Biochemist: Which surface of our target, Peptidase M54, does this 72-residue minibinder cover?

The target sequence is MIRVVTLDPFDDKQLAKFNRTLYTAFGVGSEHSDSVEVPAGMSEPLDAEKLIDEVKGIRSYKDDKVLLLTTRKLKDRELPSGVAPTAGFARQGKDRAILTIAPHKDLESAFKAVSRHALHQLGHLWELHHCLDPRCSMYPPWTPSFAQGEAIFCTFCREKSEQKIRLAKS

The starting binder is MNKGFLTKEVKELFSKLQDLVKKNPDDKESVIKQFRELAKDIKDPKSKAQVALILFNLEEEYDSAVEYVLAN

The predicted pose of the binder on its target:
């Protein structure tokens, strides 16, 4: 199951639409399961790696993927294209990812970009790697046009995600 | 797989990369070195960007890049 965990207030109807998008993409149940606070002493811009490791109070079970969702800026990261703003982060094959909707004000205005970044980061959690197809959500997200693309996988990445999800359940 | 997003030059390079990988999938350094040599004279900016992405995947995510190349 995908567990969307909010670190800031979000509109419930917008979250429901976001969860339906994740369900459509992965064929795995997706729900807003928890609202938790950013750990004390952390301030904006937030450290994505530190947040993934230190956020507590999340209810998750074996094979769950956790997607942390925040409205706050994440610290810039060093990428192949140089130092750039961070939309999200995940470690390959692990169980937690984080996304920000910044600089957008709400999930509705961020929806296209954040949905594509969600597929990208959750894809990494299910062991997908970068794709050469710019229409695929596994295309490198530091490219200038990434946020304007659709939240979809190409045939190769979609079939790979289905295989990885099936193997994780067995 | 539909590779219509690749330039003609990069499609040809990709096919050669498939052959290199089939020959010696376990020799990362050799595969990368030979691919760089095959791609060294590419001048078209779009083709160069695609080559750079292929090299990034080979250098940073070799086993997955091999799987991707062989499947496509």
């Amino acid at each position: 199951m995908i567990r969307v965990v909010t670190l800031d207030p979000f509109d419930d109807k917008q979250l429901a639409k976001f969860n339906r998008t994740l369900y459509t993409a992965f064929g795995v149940g997706s729900e807003h399961s928890d609202s938790v606070e950013v750990p004390a002493g952390m301030s904006e811009p937030l450290d994505a790696e530190k947040l993934i490791d230190e956020v507590k109070g999340i209810r998750s079970y074996k094979d769950d993927k956790v997607l942390l969702l925040t409205t706050r800026k994440l610290k810039d990261r060093e990428l192949p294209s140089g130092v750039a703003p961070t939309a999200g982060f995940a470690r390959q094959g692990k169980d937690r990812a984080i996304l920000t909707i910044a600089p957008h004000k709400d999930l509705e205005s961020a929806f296209k970009a954040v949905s594509r970044h969600a597929l990208h980061q959750l894809g990494h959690l299910w062991e997908l790697h970068h794709c050469l197809d710019p229409r695929c959500s596994m295309y490198p997200p530091w490219t200038p046009s990434f946020a304007q693309g659709e939240a979809i996988f190409c045939t190769f990445c979609r079939e790979k995600s289905e295989q990885k999800i099936r193997l994780a359940k067995s | 797989m539909n590779k219509g997003f690749l330039t003609k030059e990069v499609k040809e390079l990709f096919s050669k990369l498939q052959d290199l990988v089939k020959k010696n999938p376990d020799d990362k350094e050799s595969v990368i070195k030979q691919f760089r040599e095959l791609a060294k004279d590419i001048k078209d900016p779009k083709s160069k960007a695609q080559v750079a992405l292929i090299l990034f995947n080979l250098e940073e995510e070799y086993d997955s890049a091999v799987e991707y190349v062989l499947a496509n």

Structural biologist: Mostly loops: the target's stretch from His129 to Pro134, plus Pro80, Tyr139, Pro140 and Trp142, with helical Phe156 and Lys160 completing the site. All structures and binding changes here are computed predictions, not observations.

Biochemist: Does Leu53Phe, in the binder's third helix, cost us anything in binding?

Structural biologist: Yes, much predicted binding is lost. Leu53 nestles against the target's Leu132, Tyr139 and Pro140, whereas the phenylalanine design has no reliable placement. The rigid ring may fit that space poorly.

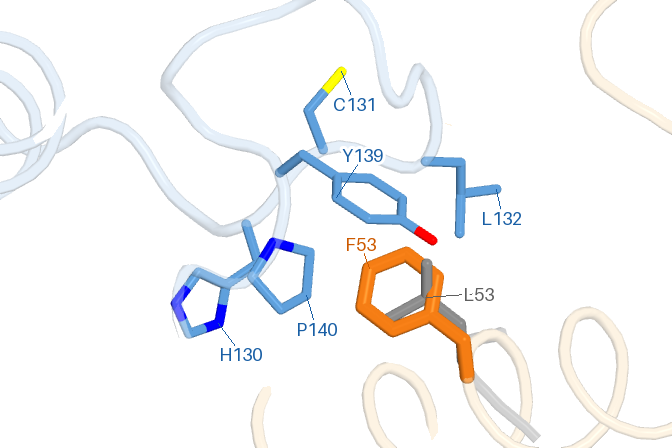
Leu53Phe near target Leu132, Tyr139 and Pro140, with the old side chain gray, the new one orange and target residues blue. Here and below, any dashes link polar atoms that lie close in one sampled model; the text follows the consensus of the predictions, so the two can differ.

Biochemist: Does Leu53Tyr, together with Glu67Gly in the fourth helix, weaken binding?

Structural biologist: Yes, the predicted loss is large, and the binder's position becomes uncertain. Position 53 again receives a ring, while glycine gives up Glu67's salt bridge to target Lys160 and may loosen the helix. Either could be responsible.

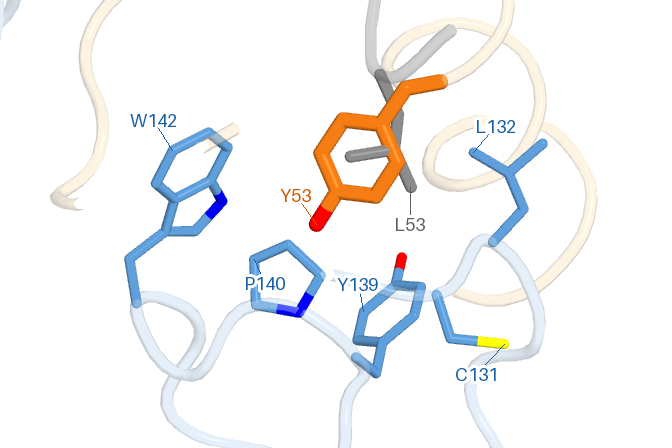
Leu53Tyr near target Leu132, Tyr139, Pro140 and Trp142.

Biochemist: Is Phe5Val with Glu67Thr harmful or helpful to the complex?

Structural biologist: Harmful, the prediction says. Phe5, in a binder loop, lies against target Leu132, Asp133 and Pro134. Valine offers less surface and threonine has no charge for Lys160, but without a dependable pose those explanations remain inferences.

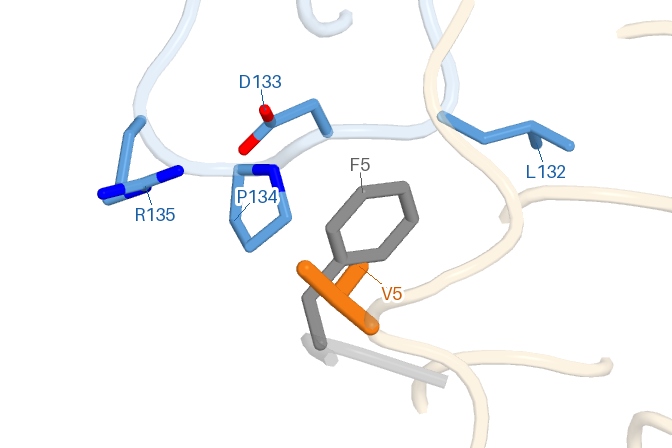
Phe5Val near target Leu132, Asp133 and Pro134.

Biochemist: What's the effect of Phe5Asp plus Phe14Leu, in the first helix?

Structural biologist: Negative, and strongly so in the prediction. Both phenylalanines touch target Leu132, and their replacements leave no convincing arrangement. Aspartate plausibly dislikes that greasy neighbour and the acidic Asp133, though Phe14Leu may contribute.

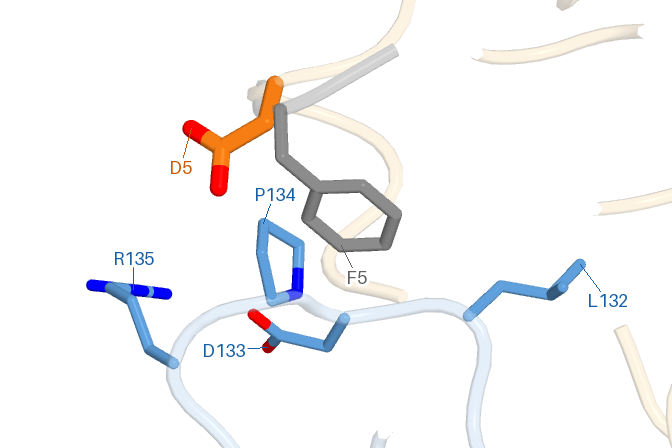
Phe5Asp near target Leu132, Asp133 and Pro134.

Biochemist: Would Ser64Leu outcompete the incumbent, which is still our starting binder?

Structural biologist: No, it is expected to lose by a wide margin. Ser64, in the fourth helix, touches and hydrogen-bonds to target His129. Leucine cannot make that bond and may crowd the histidine, although its placement is uncertain.

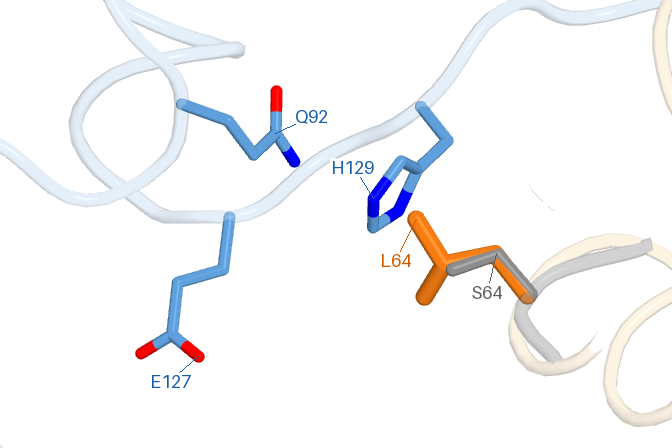
Ser64Leu laid onto the earlier design's pose, near target Gln92, Glu127 and His129.

Biochemist: Do Glu61Asn and Glu67Trp make the association less stable?

Structural biologist: Yes, far less stable as modelled, with no trustworthy pose. The binder's loop residue Glu61 rests on target His129 and hydrogen-bonds to both the backbone and side chain of His130. Asparagine may be too short for that, and tryptophan also forfeits the salt bridge.

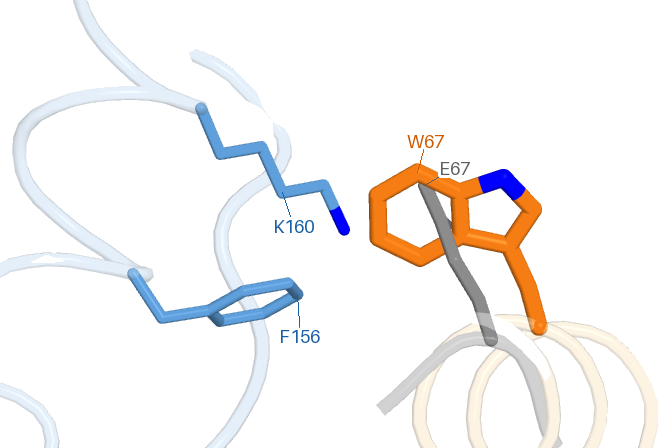
Glu67Trp near target Phe156 and Lys160.

Biochemist: Does Phe5Lys with Glu67Asp cost us any binding?

Structural biologist: Yes, a great deal in the prediction, and the new contacts are unclear. Lysine puts a charge where the ring meets target Leu132 and Pro134. Aspartate keeps the negative charge at position 67 but may fall short of Lys160.

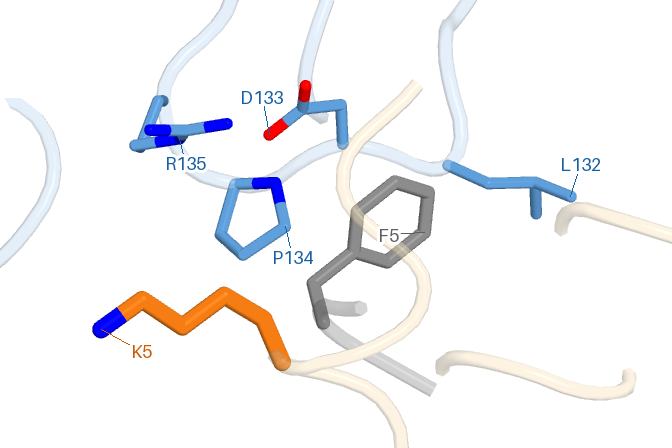
Phe5Lys near target Leu132, Asp133, Pro134 and Arg135.

Biochemist: Does Glu67Trp alone weaken binding?

Structural biologist: Yes, it is predicted to. No reliable pose emerges, but this single replacement suggests that the bridge to target Lys160 matters, or that tryptophan is too bulky. The loss is larger when Glu61Asn accompanies it, which suggests Glu61 contributes too.

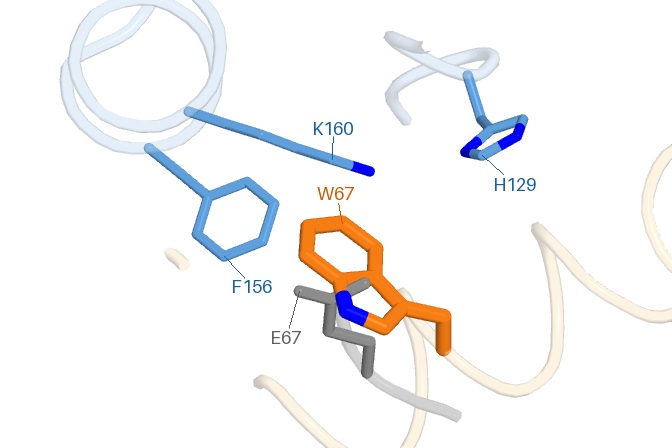
Glu67Trp near target His129, Phe156 and Lys160.

Biochemist: Is Asn57Leu with Asn72Gln harmful or helpful?

Structural biologist: Helpful, with a large predicted gain, so both enter the incumbent. In the third helix, Asn57 only grazes target His130 and Leu132, whereas leucine settles against His130, Cys131 and Leu132. The binder's Glu61 also gains packing against His130. Terminal position 72 just brushes target Phe156 before and after. Better nonpolar packing at 57 is the likelier cause, though neither replacement is tested alone.

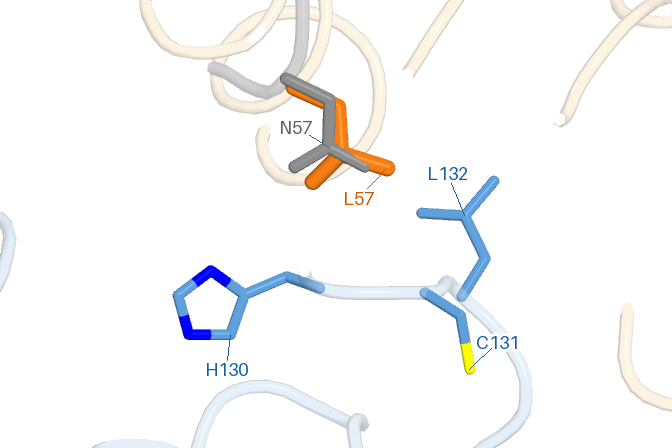
Asn57Leu near target His130, Cys131 and Leu132.

Biochemist: What's the effect of Asn24Asp on this new incumbent?

Structural biologist: Neutral, as computed. This binder loop position makes no lasting target contact with either side chain, so the added charge probably goes unnoticed. The incumbent stays.

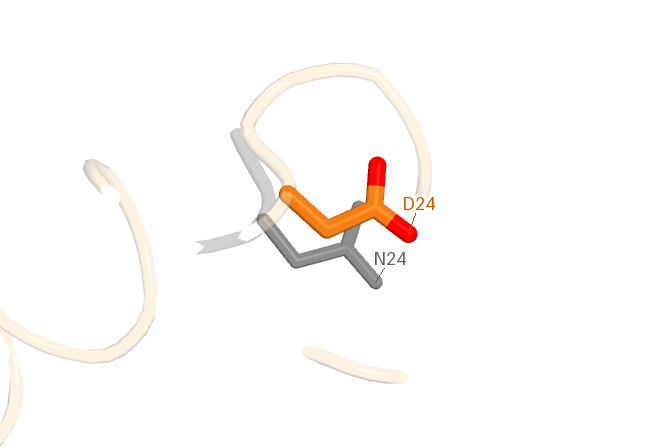
Asn24Asp, with no target residue close enough to draw.

Biochemist: Would the Leu53Ala design outcompete the incumbent?

Structural biologist: No, it is predicted to lose badly. In the incumbent, Leu53 leans on target Tyr139 and Pro140. Alanine loses both and merely skims Leu132, probably leaving a hydrophobic space unfilled.

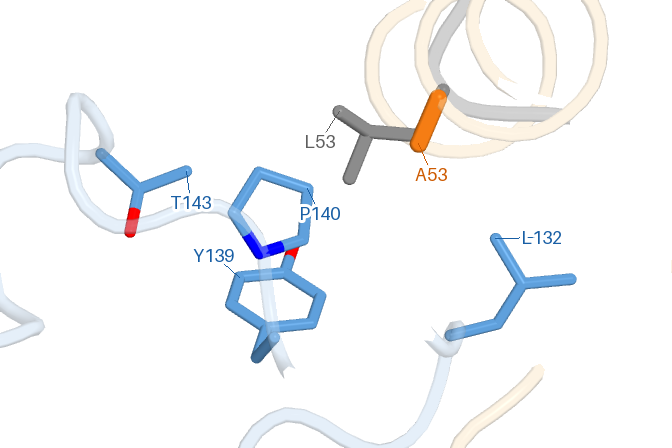
Leu53Ala near target Leu132, Tyr139 and Pro140.

Biochemist: Do Ala39Ser and Ile42Val make the association less stable?

Structural biologist: No, modelled stability is about the same. Position 39 is in the binder's second helix and 42 in a loop, and neither steadily engages the target before or after. Neither replacement is kept.

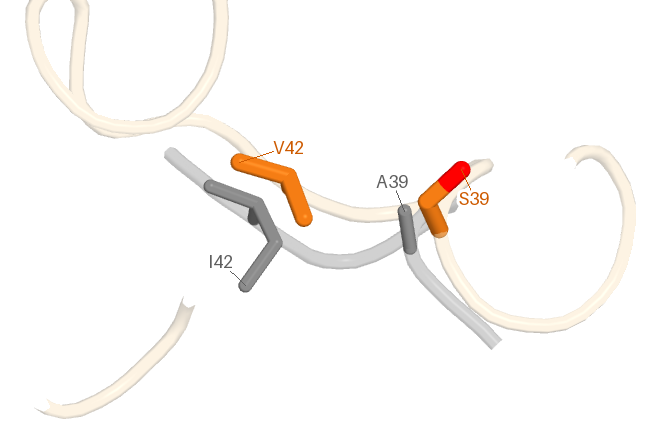
Ala39Ser and Ile42Val, with no target residue close enough to draw.

Biochemist: Does Met1Ser cost us anything in binding?

Structural biologist: No, it gains predicted binding and joins the incumbent. The binder's first residue has no persistent target contact as either methionine or serine, so the contacts don't explain the gain.

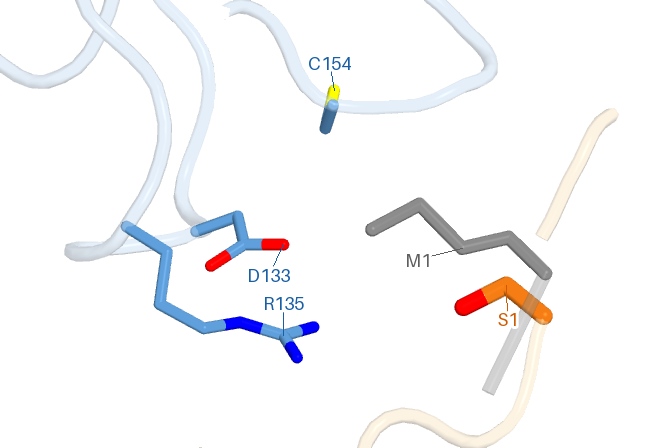
Met1Ser with target Asp133, Arg135 and Cys154.

Biochemist: Does Leu20Ile with Phe56Tyr weaken binding?

Structural biologist: No, predicted binding looks unaffected. Either ring at position 56, in the third helix, lies against target Pro80 and Trp142, so the hydroxyl seems tolerated. Position 20, in the first helix, makes no steady contact either way. The incumbent stands.

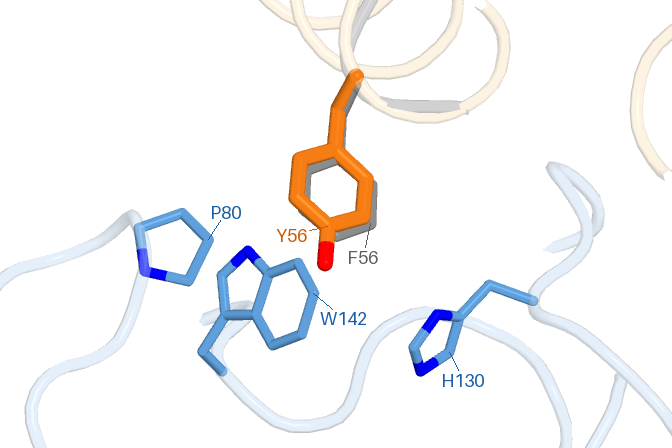
Phe56Tyr near target Pro80, His130 and Trp142.

Biochemist: Is Leu53Phe combined with Leu57Ile harmful or helpful?

Structural biologist: Very harmful, by the prediction, and the binder shifts. Phe53 keeps target Tyr139 but trades Pro140 for Trp142 and Thr143. Ile57 keeps His130 and Leu132 but trades Cys131 for Pro140. The binder's Phe5 leaves its usual patch for target Arg135, while its Leu6 meets Pro134. The ring may push the binder out of register, consistent with Leu53Phe alone, though isoleucine's branching could also matter.

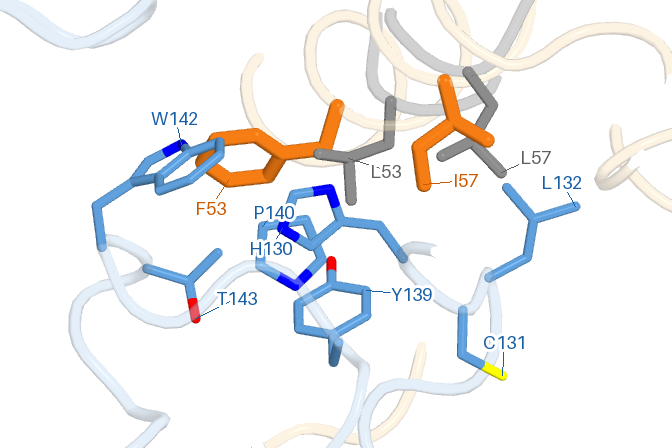
Leu57Ile and Leu53Phe near target His130, Cys131, Leu132, Tyr139, Pro140 and Trp142.

Biochemist: What does Leu20Ile alone do to binding?

Structural biologist: Neutral is the prediction. Neither side chain holds a target contact, and this conservative replacement is not carried forward.

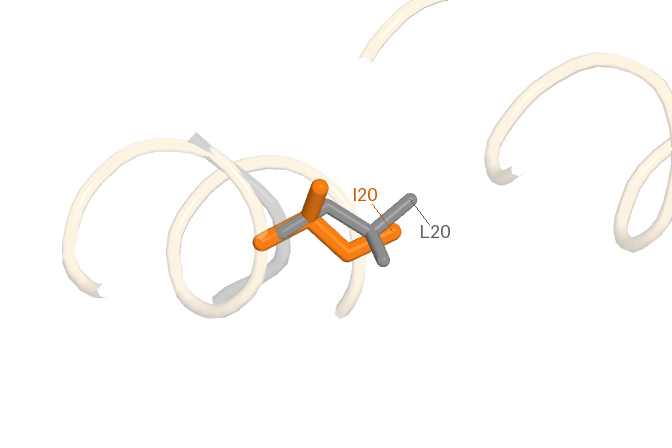
Leu20Ile, with no target residue close enough to draw.

Biochemist: Would a design with Phe5Met and Glu61Ser outcompete the incumbent?

Structural biologist: No, it is expected to fall far behind. Met5 retains target Pro134 but loses Leu132 and Asp133. Ser61 still touches His129 but loses the packing and hydrogen bonds to His130, presumably for lack of reach. The binder's Phe56 also parts from target Pro80. The two replacements' effects can't be separated.

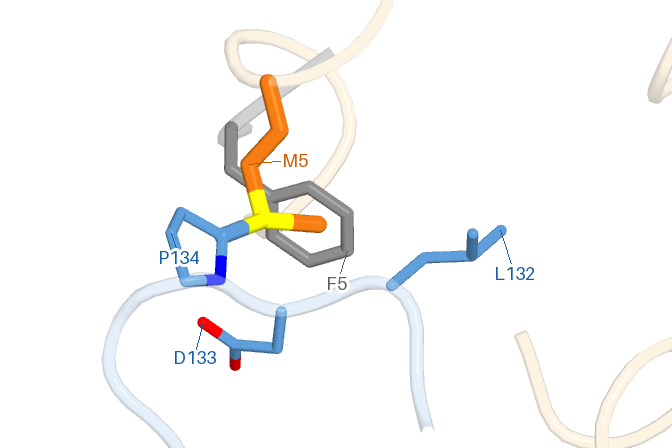
Phe5Met near target Leu132, Asp133 and Pro134.

Biochemist: Which design comes out best overall?

Structural biologist: The one carrying Met1Ser, Asn57Leu and Asn72Gln. It is predicted to bind far better than the start, with a confidently modelled interface.

Its sequence is SNKGFLTKEVKELFSKLQDLVKKNPDDKESVIKQFRELAKDIKDPKSKAQVALILFLLEEEYDSAVEYVLAQ

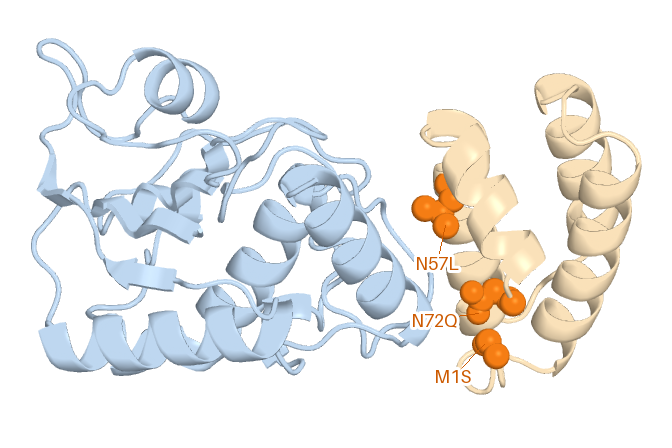
The whole final complex, with the target pale blue, the binder pale orange and side chains that differ from the start as orange spheres.

Biochemist: So what does this target want from a binder?

Structural biologist: The predictions favor a close hydrophobic fit around target Leu132, supplied by the binder's Phe5, Ile54, Leu57 and Tyr68. Tyr68 also hydrogen-bonds to that leucine's backbone and joins Ala71 against target Phe156, though positions 54, 68 and 71 are never varied. Leucine is favored at 53, against target Tyr139 and Pro140, and apparently at 57. Phenylalanine looks best at 5, while either phenylalanine or tyrosine serves at 56, against target Pro80 and Trp142.

For polar contacts, they favor the binder's long Glu61 for target His130, its small Ser64 for His129, and its acidic Glu67 for Lys160. They argue against rings or alanine at 53, leucine at 64 and tryptophan at 67. From paired replacements only, they also discourage giving up the ring at 5 or shortening either glutamate. Conservative changes away from the interface make little predicted difference.